Biochemist: The target is N-acetylaspartate synthetase from Varanus komodoensis.

Target sequence: SCFWVAVLNGNVVGIVAARGNEEDNTVELHRMSVDAKYRGKGIAKALGRKVLEFAMLNNYSSVVLGTTAVKVAAHRLYESLGFKHVGVVEHYTLPGMTHSVLERMFFQLRYHRYCLQLREE

Starting minibinder: QNADDVEFVQISFKKLAKVVRKKAPKLAPSEDQVEDLLELIAEKLIKLSKKPGSAKESAVLNLFADILIEEFKSGVGNLNLSDNQ

Predicted complex (target, then binder):
Amino acid sequence: SCFWVAVLNGNVVGIVAARGNEEDNTVELHRMSVDAKYRGKGIAKALGRKVLEFAMLNNYSSVVLGTTAVKVAAHRLYESLGFKHVGVVEHYTLPGMTHSVLERMFFQLRYHRYCLQLREE
Amino acid sequence: QNADDVEFVQISFKKLAKVVRKKAPKLAPSEDQVEDLLELIAEKLIKLSKKPGSAKESAVLNLFADILIEEFKSGVGNLNLSDNQ
Repeated sequence: SCFWVAVLNGNVVGIVAARGNEEDNTVELHRMSVDAKYRGKGIAKALGRKVLEFAMLNNYSSVVLGTTAVKVAAHRLYESLGFKHVGVVEHYTLPGMTHSVLERMFFQLRYHRYCLQLREE
Repeated sequence: QNADDVEFVQISFKKLAKVVRKKAPKLAPSEDQVEDLLELIAEKLIKLSKKPGSAKESAVLNLFADILIEEFKSGVGNLNLSDNQ
């Protein structure tokens, strides 16, 4: 597992993490974040490409991720990189999911799964 | 500037945890604990990390380690590092 840090003009402006899973030969992309002041400059797309390059260079078969419905820009970003929506997980127990029951009951708390196949099979 | 001027630094969680342990040996966090905390505070980390001085791995490692150590000491890691009440 590793992460990438985007630096622009001496400032940290973005981060993304990649976690490899050898059991199913996938890389999980998570914690994509770009400083709001530097949005609209293609930084998030470039960070996503770093994860894809990592996965290809290390012979992983696919890259997977999840995001909530409330993050419309994230859905558009991942679709622009070639990710396809493959499902919805309505329950998850990730750290920080101790929010109110109401947040869990709304659609935006549903965890949308995306996958990009690097290799067939 | 555009994304073309952006420099990308690849950092391993193993190396980051090692730097944290070296800088603050009493904390002794595991690689998983460092990963969990970094992911929890990713946006805060970006805000606090405005000036690493360069895009070199060591500069980013030292900056991120210093921020993580402060967060561990403040108890932000209680959700992940188990100083639960």

Structural biologist: Every structure and every effect on binding here is a computed prediction, not a measurement.

Biochemist: The first mutant is Q10->R/I11->L/E39->D. On the target, these positions touch C2 and W4, F3, and H30 and R31, respectively. Is it beneficial, detrimental or neutral?

Structural biologist: Neutral, by prediction, so the start remains the running best. Binder R10 meets target W4 and F54, L11 adds target V5, and D39 forms a salt bridge with target R31. The two conservative swaps probably preserve the fit.

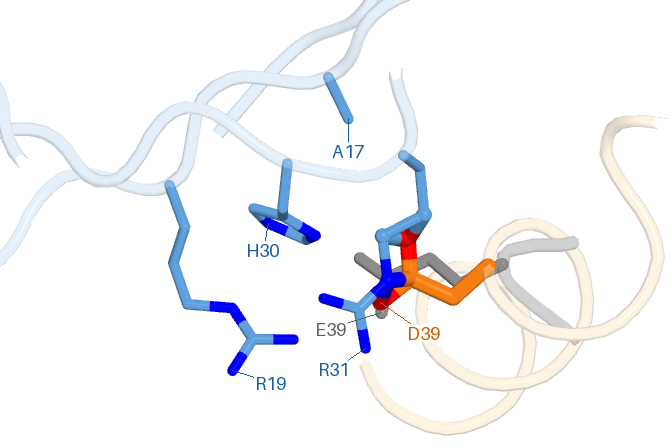
E39->D by target H30 and R31, with the old side chain gray, the new one orange and target residues blue. Only one of the repeated predictions is pictured each time, with dashes for its possible hydrogen bonds; some don't hold up in repeat predictions, and the text doesn't count them.

Biochemist: In A3->S/F13->S/E39->Q, A3 has a backbone bond to target K41, F13 covers target S1 to F3, and E39 bonds to target H30. Is this a worse binder?

Structural biologist: No, predicted binding is about the same. S3 keeps its bond, S13 bonds to target S1's backbone, and Q39 touches target R31 and S33. A new salt bridge from binder D36 to R31 may offset the losses.

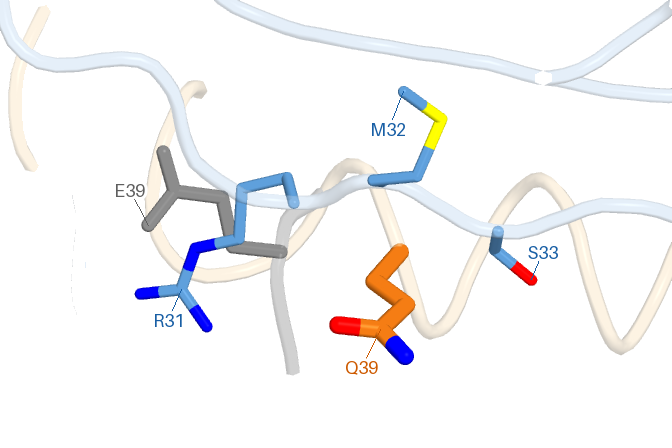
E39->Q by target R31 and S33, with the old binder overlaid on the new pose.

Biochemist: Does A28->T/I46->P/P52->I leave binding intact? A28 has no lasting contact, I46 spans target V12 to I15, S33 and D35, and P52 meets target G10 and V12.

Structural biologist: Yes, essentially untouched in the prediction. P46 only grazes D35, but I52 reaches target V7 and bonds to G10's backbone, perhaps compensating.

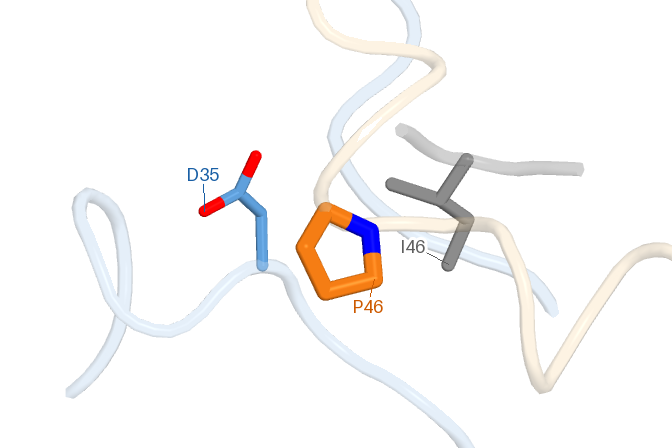
I46->P by target D35, with the old binder overlaid on the new pose.

Biochemist: Tell me plainly whether Q10->V/L16->I/L45->W helps or harms. Q10 rests on target C2 and W4, L16 meets target F3, and L45 brushes target I15.

Structural biologist: It harms predicted binding. V10 keeps its partners and W45 spreads over target V12 to I15, but I16 loses F3 and binder L38 loses I15. The bulky tryptophan may disturb neighboring packing, though no edit is isolated.

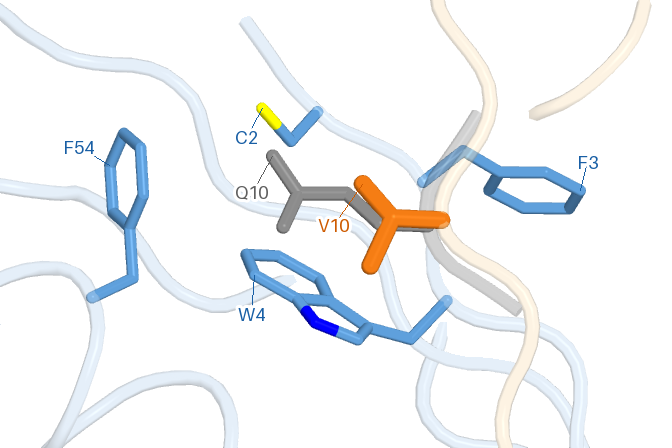
Q10->V by target C2, W4 and F54.

Biochemist: Does L38->F/E39->L/P52->T undermine what the running best does well? L38 contacts target F3 and I15, E39 target H30 and R31, and P52 target G10 and V12.

Structural biologist: No, it is predicted to build on it, and becomes the running best. F38 keeps both partners, L39 retains R31 but drops H30, and T52 hydrogen-bonds to G10's backbone. Unlike proline, threonine can donate hydrogen bonds, and the helix may gain hydrophobic burial, but I can't divide the credit.

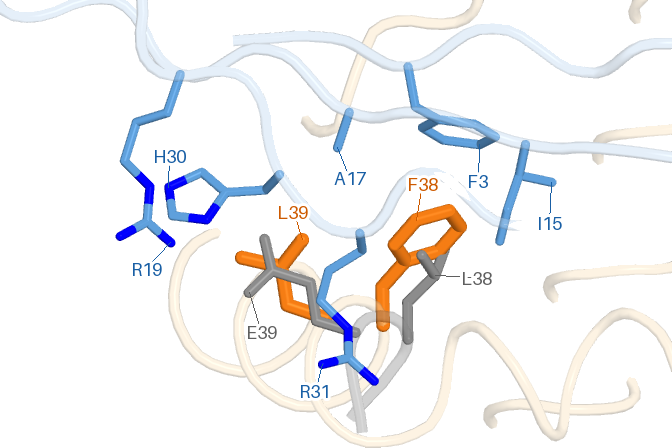
E39->L and L38->F by target F3, I15, H30 and R31.

Biochemist: Choose a label for F8->D/S12->R/K51->R: beneficial, detrimental or neutral. F8 lies against target A6, A46, L47 and K50, while S12 and K51 only skim the target.

Structural biologist: Strongly detrimental by prediction, with no reliable bound arrangement. A likely cause is placing aspartate's charge against a largely hydrophobic patch.

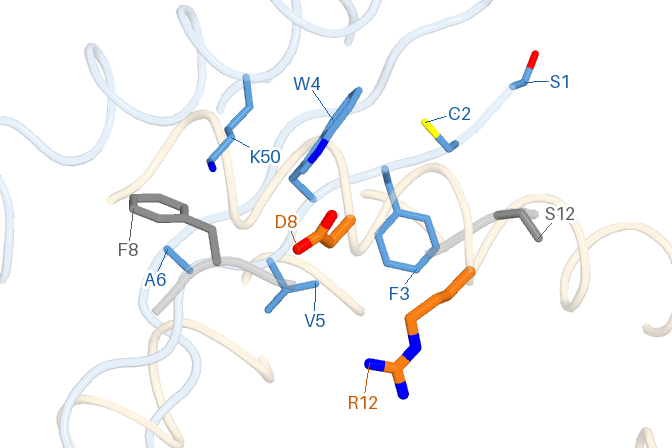
F8->D and S12->R overlaid on the earlier pose, by target S1 to A6 and K50.

Biochemist: Is the binder worse after Q10->F/E35->D/I46->R? Q10 now hydrogen-bonds to target W4, E35 pairs with target R19, and I46 contacts target G14, I15 and S33 to D35.

Structural biologist: Yes, it is expected to bind far worse, and its placement becomes uncertain. Phenylalanine cannot replace glutamine's hydrogen bond, and arginine may fit poorly at 46.

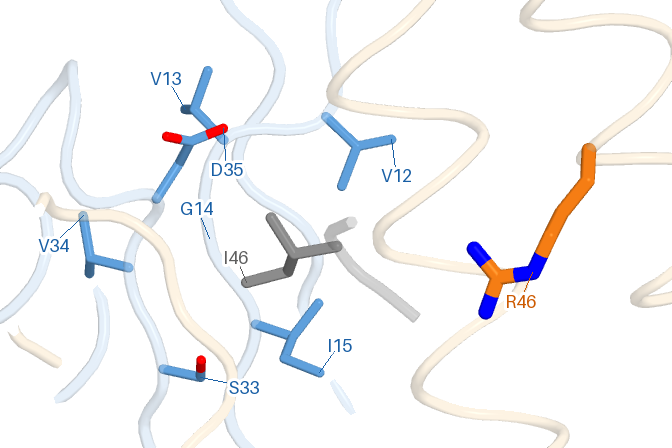
I46->R overlaid on the earlier pose, by target G14, I15, S33 and D35.

Biochemist: Does binding survive E7->S/E43->R/I46->V? E7 pairs backbones with target V7, E43 grazes target S33 and K71, and I46 has the contacts just described.

Structural biologist: Yes, modelled binding is essentially unchanged. S7 keeps the backbone bond, R43 stays peripheral, and V46 still meets target G14, I15 and D35. A smaller branched side chain apparently suffices.

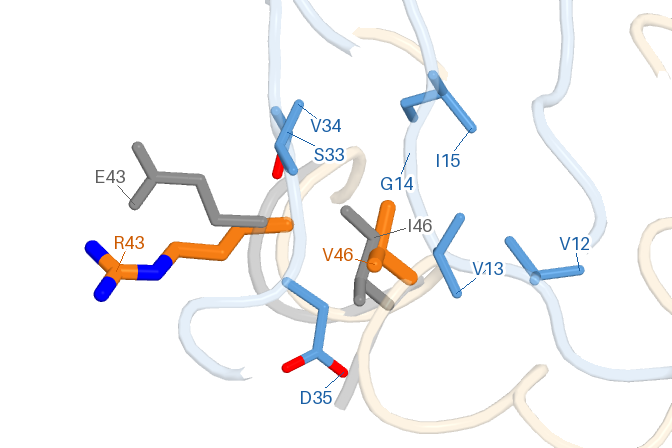
I46->V and E43->R by target G14, I15, S33 and D35.

Biochemist: Does F8->L/E43->K/S49->T help or harm? F8 occupies the patch around target L47, E43 skims target S33, and S49 touches target V12.

Structural biologist: Neither, really, in the prediction. L8 and T49 keep the same partners, and K43 hardly engages. The patch seems to accept a hydrophobic side chain without a ring.

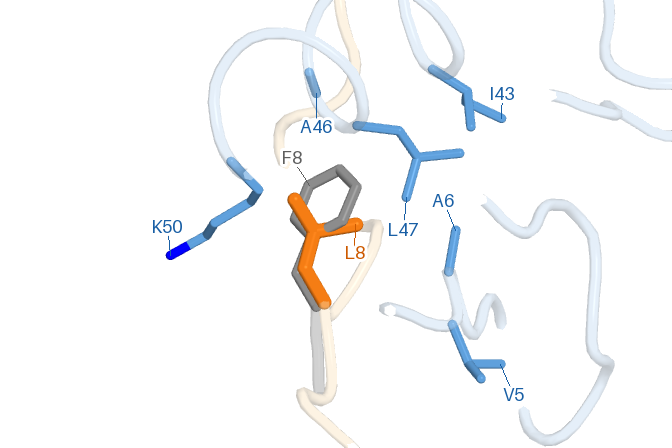
F8->L by target A6, A46, L47 and K50.

Biochemist: Does E35->L/F38->Y/A55->G undermine the running best? E35 has its salt bridge to target R19, F38 meets target F3 and I15, and A55 touches target V7.

Structural biologist: No, it is predicted to keep pace. L35 leans on R19, Y38 keeps only F3, and G55 scarcely reaches V7. The salt bridge looks dispensable, perhaps because leucine can lie along arginine's hydrocarbon stem.

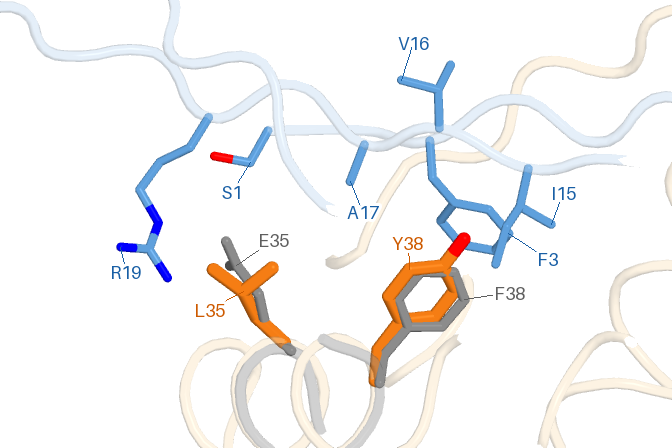
F38->Y and E35->L by target F3, I15 and R19.

Biochemist: Beneficial, detrimental or neutral for F38->V/L39->I/G53->E? F38 rests on target F3 and I15, L39 on target R31, and G53 bonds to target G10's backbone.

Structural biologist: Neutral, as computed. V38 keeps only F3 and E53 loses contact, while I39 adds target A17 and binder A42 picks up I15. Gains and losses may cancel.

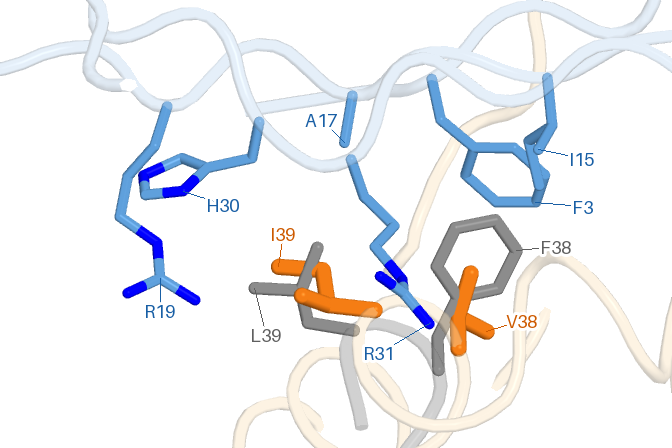
L39->I and F38->V by target F3, I15, A17 and R31.

Biochemist: Does D5->F/Q10->Y/L39->Q make a worse binder? D5 brushes target V7 and L8, Q10 contacts target C2 and W4, and L39 holds target R31.

Structural biologist: Yes, far worse by prediction, with no trustworthy complex to inspect. Glutamine at 39 was tolerated earlier, so I suspect the aromatic at 10, without excluding the other edits.

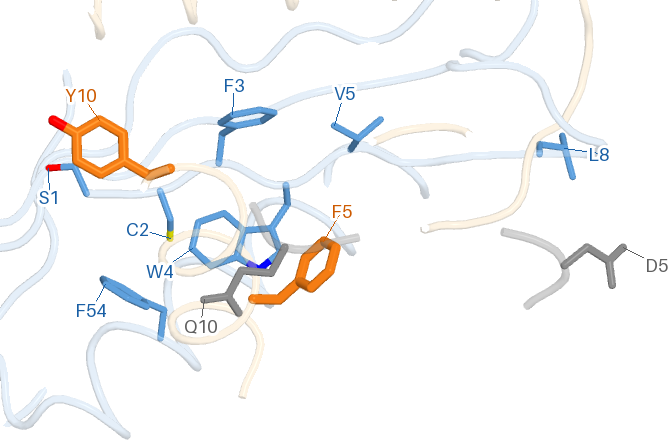
Q10->Y and D5->F overlaid on the earlier pose, by target C2, W4 and L8.

Biochemist: Does I11->F/A42->Y/S54->V leave binding intact? I11 lies on target F3 and bonds to its backbone, A42 meets target R31, and S54 grazes target V7 and G10.

Structural biologist: No, it impairs predicted binding. F11 adds target V5, Y42 adds target S33, and V54 bonds to G10. However, binder I46 loses target V34 and D35, and binder T52 loses its backbone pairing with G10. The added bulk may displace that loop.

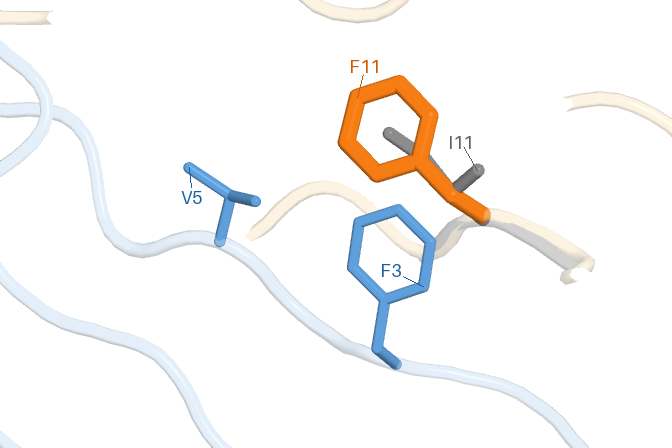
I11->F by target F3 and V5.

Biochemist: Plainly, does S12->E/A55->L/L63->F help or harm? A55 contacts target V7, while S12 just reaches target S1 and C2, and L63 skims target V12.

Structural biologist: It harms modelled binding. L55 shifts to V12, F63 has no stable contact, and binder V60 loses target V5. The larger side chains may nudge the binder's third helix out of place.

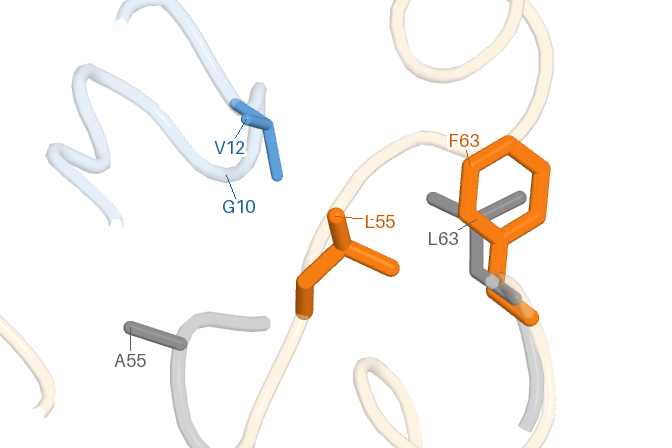
A55->L and L63->F by target G10 and V12, with the old binder overlaid on the new pose.

Biochemist: Does Q1->H/I11->Q/F38->L undermine the running best? Q1 brushes target K41, I11 and F38 share target F3, and F38 also meets target I15.

Structural biologist: Yes, severely: the prediction finds no dependable binding mode. Leucine at 38 served in the starting design, so the likelier problem is polar glutamine against F3's ring.

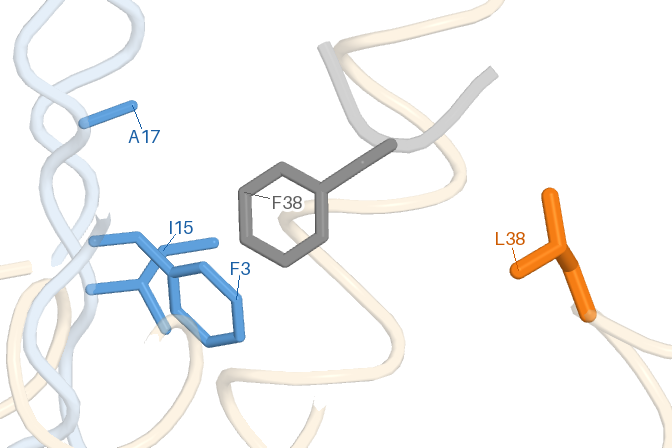
F38->L overlaid on the earlier pose, by target F3, I15 and A17.

Biochemist: Which label fits Q1->L/N2->P/K51->E? Q1 and N2 graze target K41, and K51 grazes target G10 and N11.

Structural biologist: Neutral is the prediction. L1 and P2 make no lasting contact and E51 stays marginal, though binder G53 loses its bond to G10. These side chains probably contribute little.

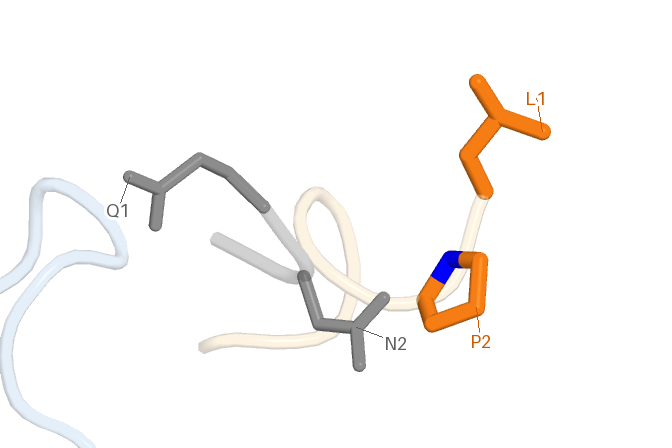
Q1->L and N2->P, with the old binder overlaid on the new pose and no target residue near enough to draw.

Biochemist: Is the binder worse with V6->A/F8->Y/A42->E? V6 touches target A6, L8 and I43, F8 the patch around target L47, and A42 target R31.

Structural biologist: No, it is expected to bind about the same. The new alanine keeps only L8, Y8 keeps the whole patch, and E42 forms a salt bridge with R31, possibly making up for lost packing.

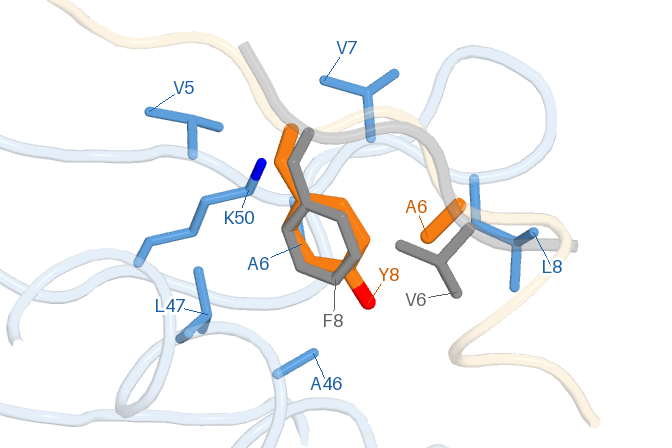
F8->Y and V6->A by target A6, L8, L47 and K50.

Biochemist: Does binding stay intact with V9->L/Q10->L/L39->Y? V9 pairs backbones with target V5, Q10 hydrogen-bonds to target W4, and L39 sits against target R31.

Structural biologist: No, predicted binding is greatly impaired, leaving no credible contacts to read. Position 10 again loses its polar group, though tyrosine might also crowd R31.

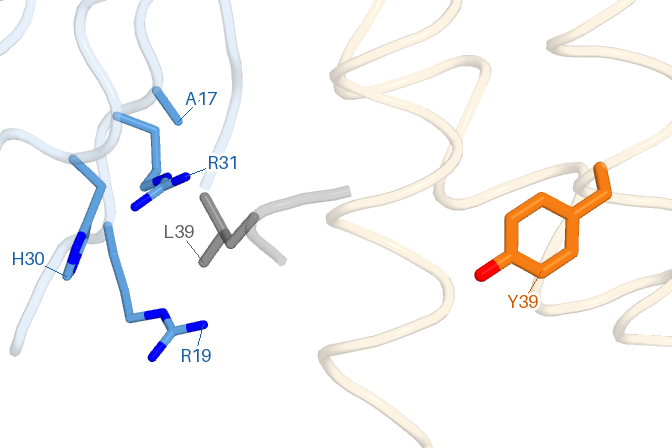
L39->Y overlaid on the earlier pose, by target R19, H30 and R31.

Biochemist: Tell me whether F8->Y/L39->V/E43->Y helps or harms. F8 covers target A6, A46, L47 and K50, L39 holds target R31, and E43 skims target S33 and K71.

Structural biologist: It helps predicted binding and becomes the running best. Y8 and V39 keep the same partners, and Y43 has no persistent contact. The contacts don't explain the gain.

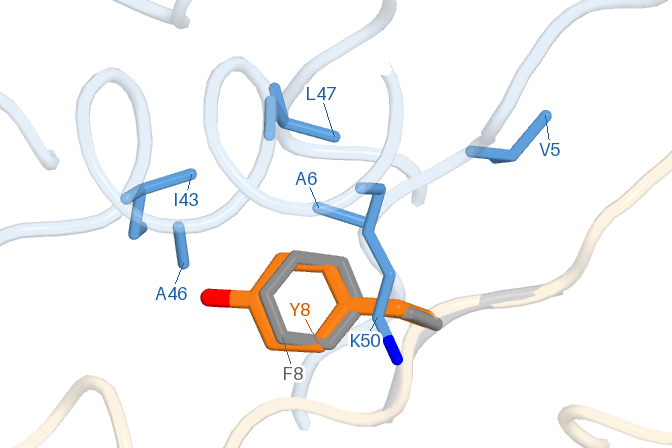
F8->Y by target A6, A46, L47 and K50.

Biochemist: Which design is best overall?

Structural biologist: That one, which is predicted to bind better than the start. It carries F8->Y/L38->F/E39->V/E43->Y/P52->T.

Final sequence: QNADDVEYVQISFKKLAKVVRKKAPKLAPSEDQVEDLFVLIAYKLIKLSKKTGSAKESAVLNLFADILIEEFKSGVGNLNLSDNQ

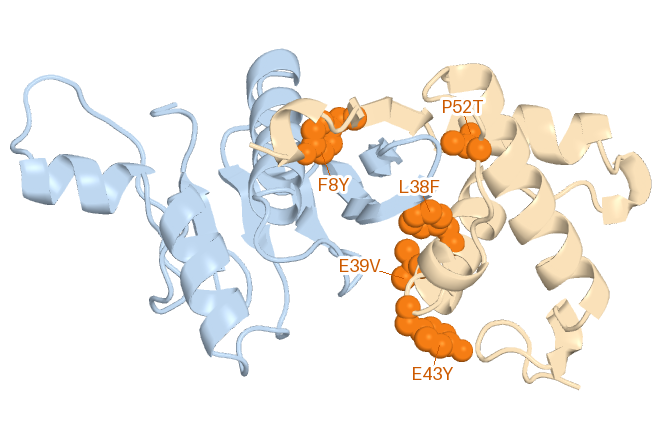
The final complex, with the target pale blue, the binder pale orange and side chains that differ from the start as orange spheres.

Biochemist: What does this target want from a binder?

Structural biologist: The predictions favor a strand whose positions 7, 9 and 11 pair backbones with target V7, V5 and F3. Along it, they favor an aromatic or leucine at 8 for the patch around target L47, glutamine or arginine at 10 beside target W4, and isoleucine or leucine at 11. Binder F13, L16, F38 and F64 complete a hydrophobic cluster around target F3.

Elsewhere, the best designs place an aliphatic residue at 39 against target R31, isoleucine at 46 by target G14, threonine at 52 by target G10, and a small residue at 55. Mutants with added salt bridges bring no predicted gain.

The predictions argue against aspartate at 8, hydrophobic or aromatic residues at 10, glutamine at 11, arginine at 46, and large hydrophobic groups at 11, 39, 42, 45, 55 or 63 beyond those already tolerated, even where they add contacts. Each of those edits comes with others, so these warnings remain inferences.